Biochemist: The target is a tetratricopeptide repeat protein from Streptomycetaceae, and the binder is an antibody Fv. Residues are numbered straight along each chain, with H: for heavy and L: for light.
Target sequence: MRDAEDIDVRGRLHTARELLAEGREREAAELVEYVLAHRTGLPAEDMAGSCGLSARLLALRGEQVRAGLLADLAVWLARSGTPGPCQARAFLDRAHTLHLLGDCEQALACLRTARELAPGHVPAPAPWEEPAQAS
Starting binder, the first current lead: VH: EVQLQQSGAELVKPGASVKLSCTSSGFDFSAYFYQWVKQRPEEGLEWIGRIFPYLGLIKYDPKFQGKATITVDTSSNTAYLQLNSLTSEDTALYYCTRQPPRPSKEPEYWGQGTLVTVSA VL: DIQMTQSPASLSASVGETVTITCRASGNIYKQLSWFQQKQGKSPQLLVYSASNLADGVPSRFSGSGSGTQYSLKINSLQPEDFGTYYCQHEYYLISTFGGGTKLEIK

The predicted pose of the binder on its target:
């Protein structure tokens, strides 16, 4: 059956993250929604990644409550394994989400946590990383 | 604050099915986990499964695969537990719970429990 | 899957004593463990989450600790209202498992 063999969740998530970084939000959202629509059997790492990216996209669309909850869920799901890149990605996604929601202090705390979990994995400072007014 | 109102006690025959309900009074029904927990008389707690309605994420403990089905109706803020092919081993108190999808101080709410009695 | 072994199965203690209940996991659970109290005829109530954080409204005489595979719930200066059954709960991804429970009886 095509669905299981043709669904490269990690590849699609990687592409969606690159699209988001390039400001191509609609295209990123379409890929994440596709992954979530085919979520049966996803491992914890992939579900955490999907939730984290969905949270960021929901925040960009103004869906504040759901964005915050999905960002929290991503961190919850990612903590089920050893500390490392999966957990760091979840905290990074939560940091971006919280920044978009105006909670800049918690966003910076999440970013620090992500850097501690995977120091070589966290990208160069984001434009919002300078201290911003708390919402 | 949040109340989980469960359906009333059930007295059923072996081999039958039963569907229990759990209605939440809080906001944002879809944004929380809803879990079902079994407790036989004078015994411990057994986790049956959970659902996250916003994403339709659902998982069961393996020993309840095929026995239990968890569904939701978001228009009525209600989670359901269906139990099939009932036997005396299914006689128990069944709790529903609402759990935030994060480690937090936010409380986990438990319903009052629904007693299911399977009588030959 | 992770198996949880809770001990002791039952425990008798006097008011004013300090008691400790333990849960052992078959593998590292990274502090993803909660403690619940269930009084006779009532639904369970959360006491501790993430191994060591007290839930709101829980008296400070309760404390949780542990890491890796070993976790404990300690009740200092036991009170009559602490009588009941205690459960640990581990959560991994979307799956949850309860320990077997500890019945705490007042002498």
């Amino acid at each position: 059956m095509r669905d299981a063999e043709d669904i490269d969740v990690r590849g699609r998530l990687h592409t969606a993250r690159e699209l988001l970084a390039e400001g191509r939000e609609r295209e990123a959202a379409e890929l994440v929604e596709y992954v979530l629509a085919h979520r049966t059997g996803l491992p914890a790492e992939d579900m955490a990644g999907s939730c984290g990216l969905s949270a960021r996209l929901l925040a960009l669309r103004g869906e504040q409550v759901r964005a915050g909850l999905l960002a929290d869920l991503a961190v919850w799901l990612a903590r089920s394994g050893t500390p490392g890149p999966c957990q760091a990605r979840a905290f990074l996604d939560r940091a971006h989400t919280l920044h978009l929601l105006g909670d800049c202090e918690q966003a910076l705390a999440c970013l620090r946590t992500a850097r501690e979990l995977a120091p070589g994995h966290v990208p160069a400072p984001a434009p919002w990383e300078e201290p911003a007014q708390a919402s | 604050e949040v109340q989980l109102q469960q359906s009333g006690a059930e007295l059923v025959k072996p081999g039958a099915s039963v569907k229990l309900s759990c209605t939440s009074s809080g906001f944002d029904f879809s944004a929380y986990f809803y879990q079902w927990v079994k407790q036989r008389p004078e015994e411990g707690l057994e986790w049956i499964g959970r659902i996250f309605p916003y994403l339709g994420l659902i998982k069961y403990d393996p020993k309840f695969q095929g026995k239990a089905t968890i569904t939701v109706d978001t228009s009525s803020n209600t989670a359901y537990l269906q139990l099939n092919s009932l036997t005396s081993e299914d006689t128990a108190l069944y709790y529903c719970t609402r759990q935030p999808p994060r480690p937090s101080k936010e409380p986990e709410y438990w319903g009052q429990g629904t007693l299911v009695t399977v009588s030959a | 899957d992770i198996q949880m072994t809770q001990s002791p199965a039952s425990l008798s203690a006097s008011v004013g004593e300090t008691v400790t209940i333990t849960c052992r996991a078959s593998g590292n659970i990274y502090k993803q463990l909660s403690w619940f109290q269930q009084k006779q005829g009532k639904s369970p109530q959360l006491l501790v989450y993430s191994a060591s954080n007290l839930a709101d409204g829980v008296p400070s005489r309760f404390s949780g600790s542990g890491s890796g595979t070993q976790y404990s719930l300690k009740i200092n200066s036991l009170q009559p209202e602490d009588f009941g059954t205690y459960y640990c709960q581990h959560e991994y991804y979307l799956i949850s498992t309860f320990g077997g429970g500890t019945k705490l009886e007042i002498k």
All structures and binding effects here are computed, not measured, and may turn out to be mistaken. Trial 1 is H:P101G, in CDR-H3. Could it cost the binder some of its predicted grip on the target?

Structural biologist: Yes, the predicted grip loosens, so the starting design remains the current lead. There, H:Pro101 rests against the target's Leu69 and Trp76. The variant gives no pose reliable enough to read new contacts from. A likely reason is that glycine, with no side chain, offers those two nonpolar residues almost nothing to touch.

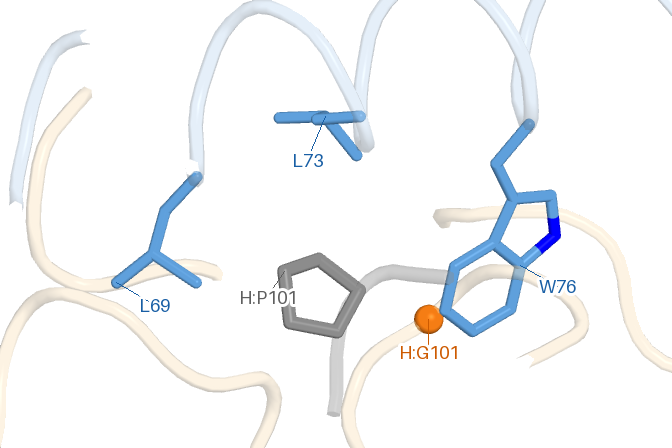
H:P101G in close-up, with the old side chain gray, the new one orange, and the target's Leu69, Leu73 and Trp76 blue, the variant laid onto the earlier design's pose. Only one of the repeated predictions is pictured each time, with dashes for its possible hydrogen bonds; the description keeps to bonds found in a majority of the models.

Biochemist: Trial 2 moves to CDR-L3 with L:E91L. Would you expect it to loosen this binder's hold on the target?

Structural biologist: Yes, the hold is predicted to loosen, and the current lead is unchanged. L:Glu91 only grazes the target's Trp76, so its contacts don't account for the loss, and the variant's own pose is too uncertain to help. Leucine does remove a negative charge close to the target's Arg79, which may matter.

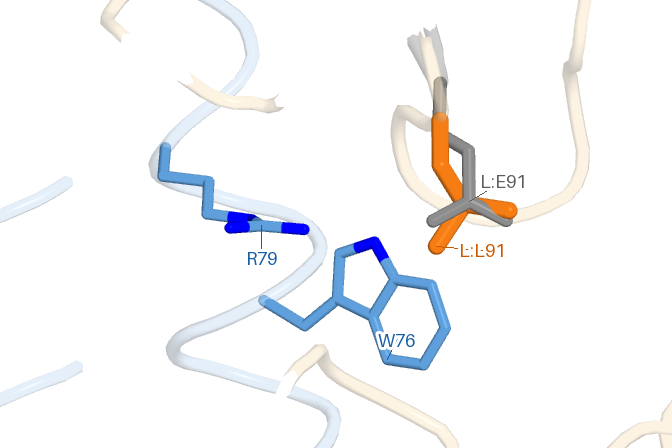
L:E91L in close-up near the target's Trp76 and Arg79, the variant laid onto the earlier design's pose.

Biochemist: Trial 3 pairs H:F33L in CDR-H1 with L:Y92D in CDR-L3. If both mutations went in, would the complex be more or less stable?

Structural biologist: Less stable, by prediction, so neither is carried forward. In the current lead, H:Phe33 lies against the target's Leu73 and Trp76, while L:Tyr92 touches the target's Ser80. The new contacts can't be placed with confidence. Both mutations remove an aromatic ring, which probably costs contact surface, but the trial can't say which one does the damage.

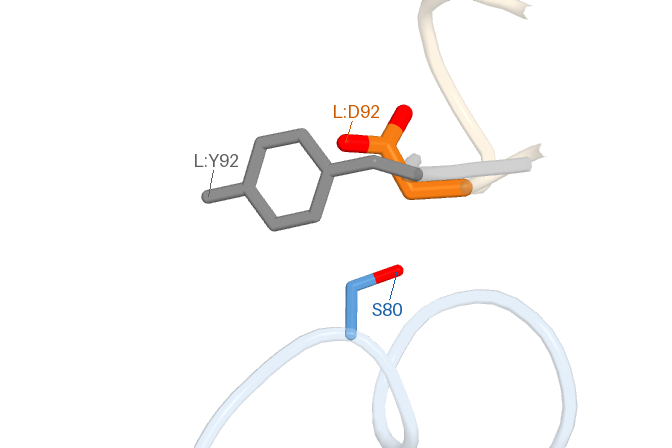
L:Y92D in close-up near the target's Ser80, the variant laid onto the earlier design's pose.

Biochemist: Trial 4 is H:S104Y/H:P107I, both in CDR-H3. Neither original residue has a lasting contact with the target. What happens to predicted binding if we go with them?

Structural biologist: It improves by a large margin, and the pair becomes the current lead. H:Tyr104 now meets the target's Phe91, while H:Ile107 still has no settled contact. Nearby, H:Pro103 gains the target's Val75, and L:Glu91 forms a salt bridge with the target's Arg79. The aromatic contact at 104 is a plausible contributor, but the mutations were never separated.

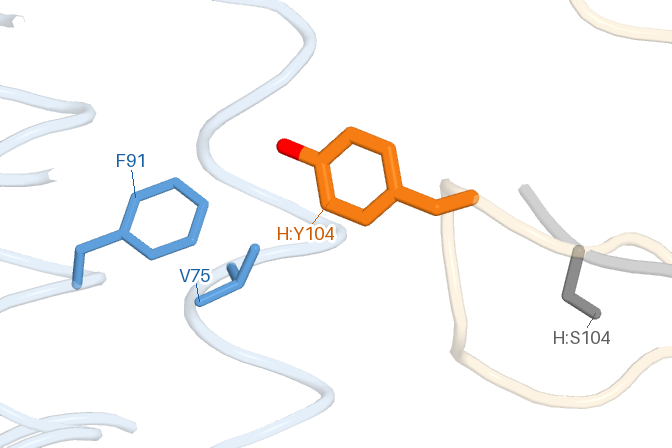
H:S104Y in close-up with the target's Val75 and Phe91, the old binder laid onto the new pose.

Biochemist: Trial 5 returns to an earlier pair of positions with H:F33G/L:Y92F. Could that cost the binder some of its predicted grip?

Structural biologist: Yes, the predicted grip loosens badly, and the current lead stays. H:Phe33 had been lying against the target's Leu73 and Trp76, and L:Tyr92 against the target's Ser80. The variant's pose is again unreliable. Glycine discards the whole ring at 33, whereas phenylalanine at 92 loses only a hydroxyl, so the larger loss may well be at 33. That remains an inference, since the two came together.

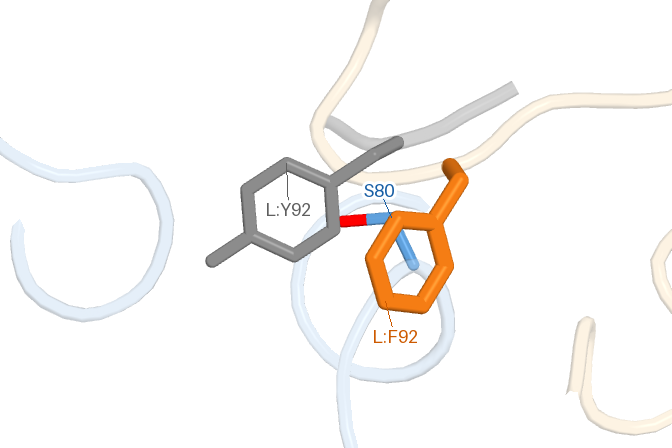
L:Y92F in close-up near the target's Ser80.

Biochemist: Trial 6 is a single mutation in CDR-H1, H:A31Y. The alanine touches the target's Leu69. Would you expect the change to loosen the hold?

Structural biologist: No, the hold is predicted to tighten, and H:A31Y joins the current lead. H:Tyr31 keeps the target's Leu69 and adds the target's Arg66, probably because its larger aromatic side chain covers more surface. H:Tyr32 and H:Pro101 also come to rest on Leu69, and the backbone of L:Tyr93 hydrogen-bonds to the target's Trp76. There is a price: H:Tyr54 leaves Arg66, and the salt bridge from L:Glu91 to Arg79 disappears.

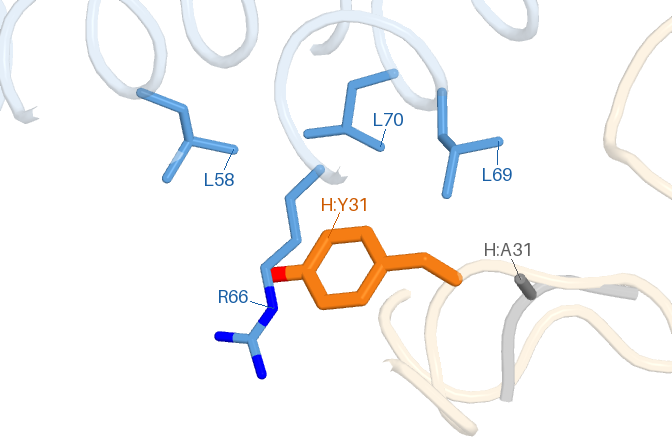
H:A31Y in close-up with the target's Leu58, Arg66, Leu69 and Leu70.

Biochemist: Trial 7 changes two CDR-H2 aromatics, H:F52S/H:Y54W. Would the complex be more or less stable with both?

Structural biologist: Much less stable, by prediction, so the current lead holds. H:Phe52 covers the target's Leu73, and H:Tyr54 covers the target's Leu70. No trustworthy pose shows what replaces those contacts. Serine is small and polar, a poor match for leucine, while tryptophan is bulkier than tyrosine and may not fit. Either could be responsible.

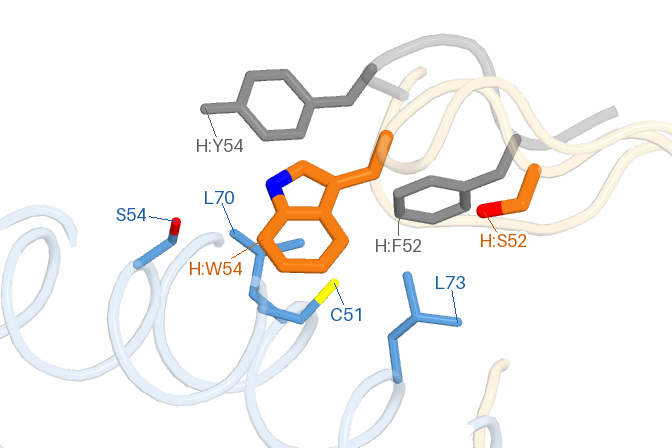
H:Y54W and H:F52S in close-up with the target's Cys51, Ser54, Leu70 and Leu73, the variant laid onto the earlier design's pose.

Biochemist: Trial 8 puts a charge into CDR-L3 with L:L94D. The leucine has only slight contact with the target's Trp76 and Leu77. What happens to predicted binding?

Structural biologist: It improves, and L:L94D is carried forward. L:Asp94 itself merely brushes Trp76, so little was given up there. The clearer changes are next door: L:Tyr92 swaps the target's Ser80 for Arg79, touching it and hydrogen-bonding to it through its backbone. Meanwhile L:Gln32 loses Arg79 and L:Tyr93 loses the target's Ala44. These contacts don't fully explain the gain.

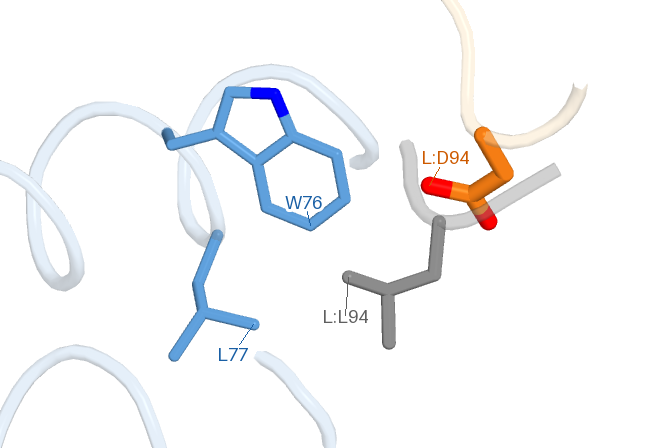
L:L94D in close-up with the target's Trp76 and Leu77.

Biochemist: Trial 9 combines H:P101V with L:E91D. Could the pair cost the binder some of its predicted grip?

Structural biologist: Yes, the predicted grip loosens greatly, and the current lead stays. H:Val101 still touches the target's Leu69 and Leu73, and even adds Asp72. But the binder settles differently: H:Asp28 loses its salt bridge with the target's Arg66, H:Tyr32 leaves Leu69, and L:91 loses its backbone hydrogen bond to Arg79. H:Tyr54 does gain contacts with Arg66 and Leu69. The displaced contacts may explain the loss, but not which mutation causes it.

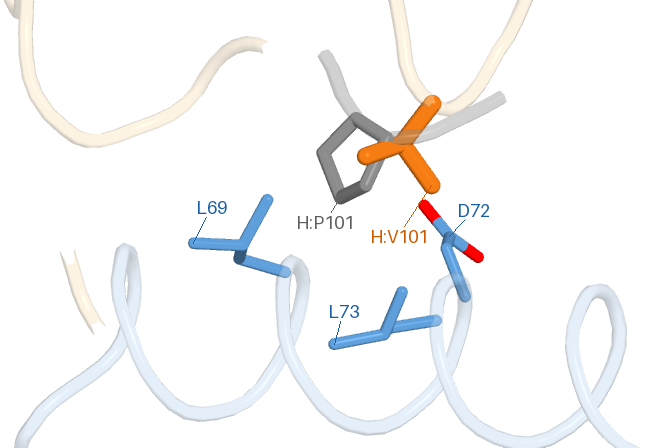
H:P101V, from the paired trial, in close-up with the target's Leu69, Asp72 and Leu73.

Biochemist: Trial 10 keeps L:E91D but pairs it with H:P100T, also in CDR-H3. Would you expect that to loosen the hold?

Structural biologist: Yes, it is predicted to loosen sharply, and neither mutation is kept. H:Thr100 actually makes firmer contact with the target's Leu69 than the proline did. Against that, the backbone hydrogen bonds from L:91 and L:Tyr92 to the target's Arg79 are lost, as is H:Pro103's contact with Trp76. L:Gln32 gains a hydrogen bond to Arg79. Aspartate keeps glutamate's charge but is shorter, which may matter, though the trial can't isolate it.

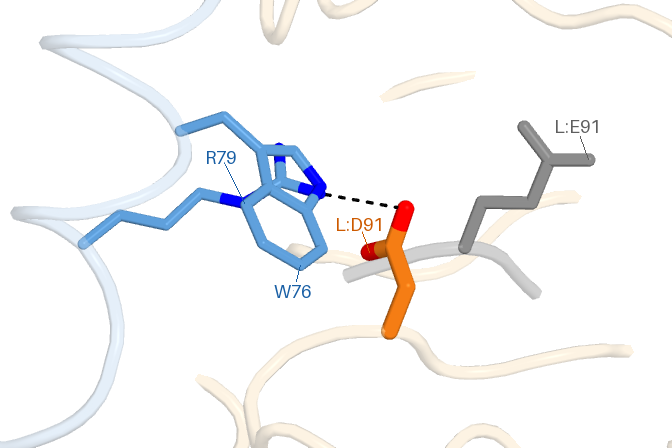
L:E91D in close-up with the target's Trp76 and Arg79.

Biochemist: Trial 11 touches two charged residues, H:D28T in CDR-H1 and H:R102K in CDR-H3. Would the complex be more or less stable?

Structural biologist: About equally stable, by prediction, so the current lead stays without them. H:Asp28 has a salt bridge with the target's Arg66, and H:Thr28 has no lasting contact. H:Lys102 keeps the salt bridge that H:Arg102 makes with the target's Asp72, as its positive charge would suggest. The binder also resettles, with H:Tyr54 now hydrogen-bonding to Arg66, which may offset some of the loss.

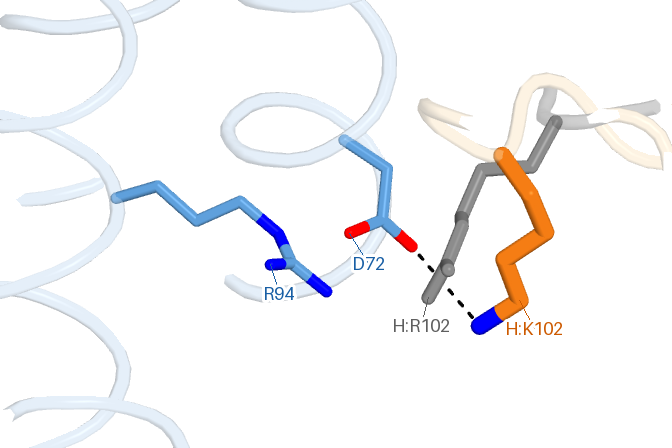
H:R102K in close-up with the target's Asp72 and Arg94.

Biochemist: Trial 12 tests H:P101V by itself. What happens to predicted binding?

Structural biologist: It gets much weaker, and proline stays in the current lead. So valine is enough to do harm without any change at L:91. H:Val101 keeps the target's Leu69 and touches Asp72, but gives up Leu73. The binder shifts again, losing H:Asp28's salt bridge with Arg66, H:Tyr32's contact with Leu69 and H:Pro103's with Trp76. Valine is nonpolar too, so the loss probably lies in this wider rearrangement, not in polarity.

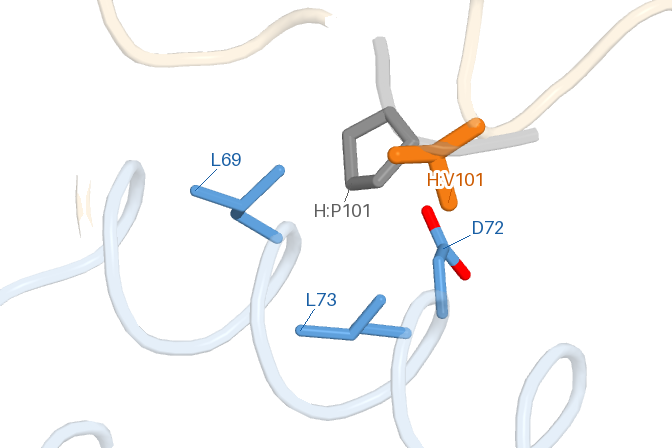
H:P101V as a single mutation, in close-up with the target's Leu69, Asp72 and Leu73.

Biochemist: Trial 13 is H:Y32I/H:L57I, in CDR-H1 and CDR-H2. Could it cost the binder some of its predicted grip?

Structural biologist: Yes, a great deal of it, so both original residues stay. H:Tyr32 sits on the target's Leu69 and H:Leu57 on the target's Leu77, but the variant's contacts can't be read reliably. Isoleucine is nonpolar yet lacks tyrosine's ring, so position 32 is a reasonable suspect. This pair alone can't settle it.

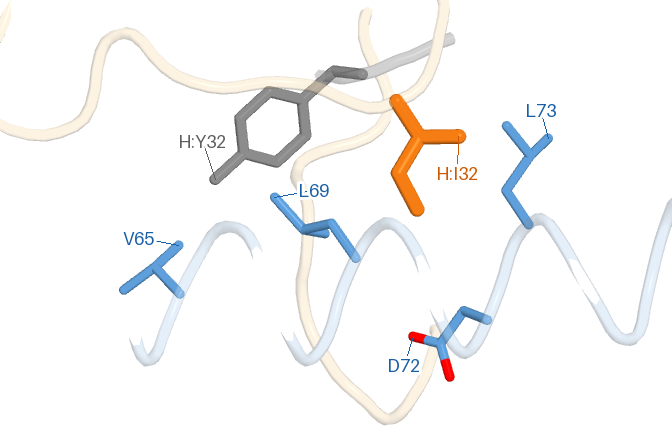
H:Y32I in close-up with the target's Val65, Leu69, Asp72 and Leu73, the variant laid onto the earlier design's pose.

Biochemist: Trial 14 changes only that tyrosine, as H:Y32N. Would you expect it to loosen the hold?

Structural biologist: Yes, it is predicted to loosen severely, and the current lead is unchanged. H:Asn32 has no lasting contact with the target, probably because a small polar side chain suits Leu69 poorly. The binder moves as well: H:Asp28 loses its salt bridge with Arg66, H:Tyr54 leaves Leu70, and H:Arg102 loses contact with Asp72. H:Pro103 picks up Asp72, Val75 and Arg94, evidently without making up the difference.

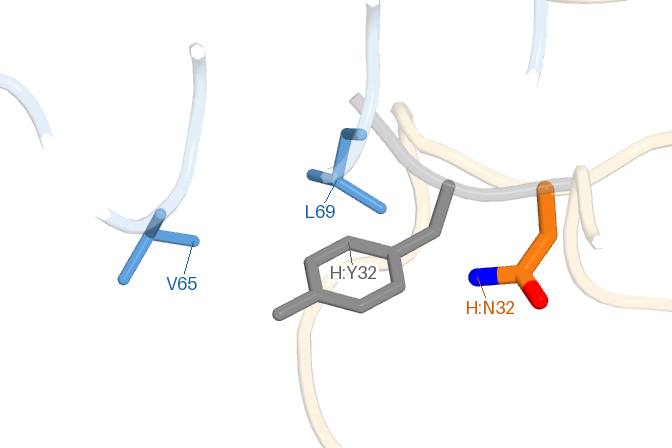
H:Y32N in close-up with the target's Val65 and Leu69.

Biochemist: That was the last trial. Which design finishes as the overall best?

Structural biologist: The one from trial 8, carrying H:A31Y, H:S104Y, H:P107I and L:L94D. It is predicted to bind far better than the starting design.
Final binder: VH: EVQLQQSGAELVKPGASVKLSCTSSGFDFSYYFYQWVKQRPEEGLEWIGRIFPYLGLIKYDPKFQGKATITVDTSSNTAYLQLNSLTSEDTALYYCTRQPPRPYKEIEYWGQGTLVTVSA VL: DIQMTQSPASLSASVGETVTITCRASGNIYKQLSWFQQKQGKSPQLLVYSASNLADGVPSRFSGSGSGTQYSLKINSLQPEDFGTYYCQHEYYDISTFGGGTKLEIK

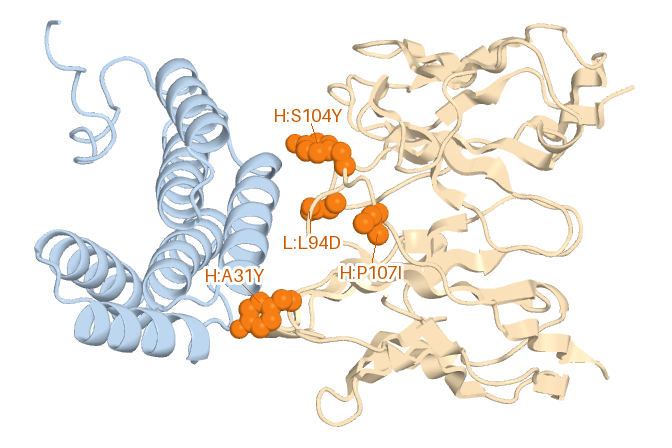
The whole final complex, with the target pale blue, the binder pale orange, and the side chains that differ from the start shown as orange spheres.

Biochemist: So what does this target want from a binder?

Structural biologist: The predictions favor a nonpolar, largely aromatic heavy-chain surface over the target's Leu69, Leu70, Leu73 and Trp76. Tyrosine at H:31 helps on its own, and H:Tyr32 should stay, since asparagine alone is very costly. Keep H:Pro101 too: glycine and valine each do harm alone. Aromatics at H:33, H:52 and H:54 look important, though they were only tested in pairs. Tyrosine at H:104 is promising, with credit shared with H:P107I.

Biochemist: And the charged and light-chain positions?

Structural biologist: A positive charge at H:102 can pair with the target's Asp72, and lysine seems tolerable there. A negative charge at H:28 can pair with Arg66, but looks dispensable when changed alongside H:102. On the light chain, keep L:Glu91: leucine alone weakens predicted binding, while the case against aspartate comes only from pairs. Aspartate suits L:94, for reasons the contacts leave open. Above all, avoid putting small or polar side chains where the heavy chain covers those leucines, and don't assume a similar nonpolar residue can stand in for H:Pro101.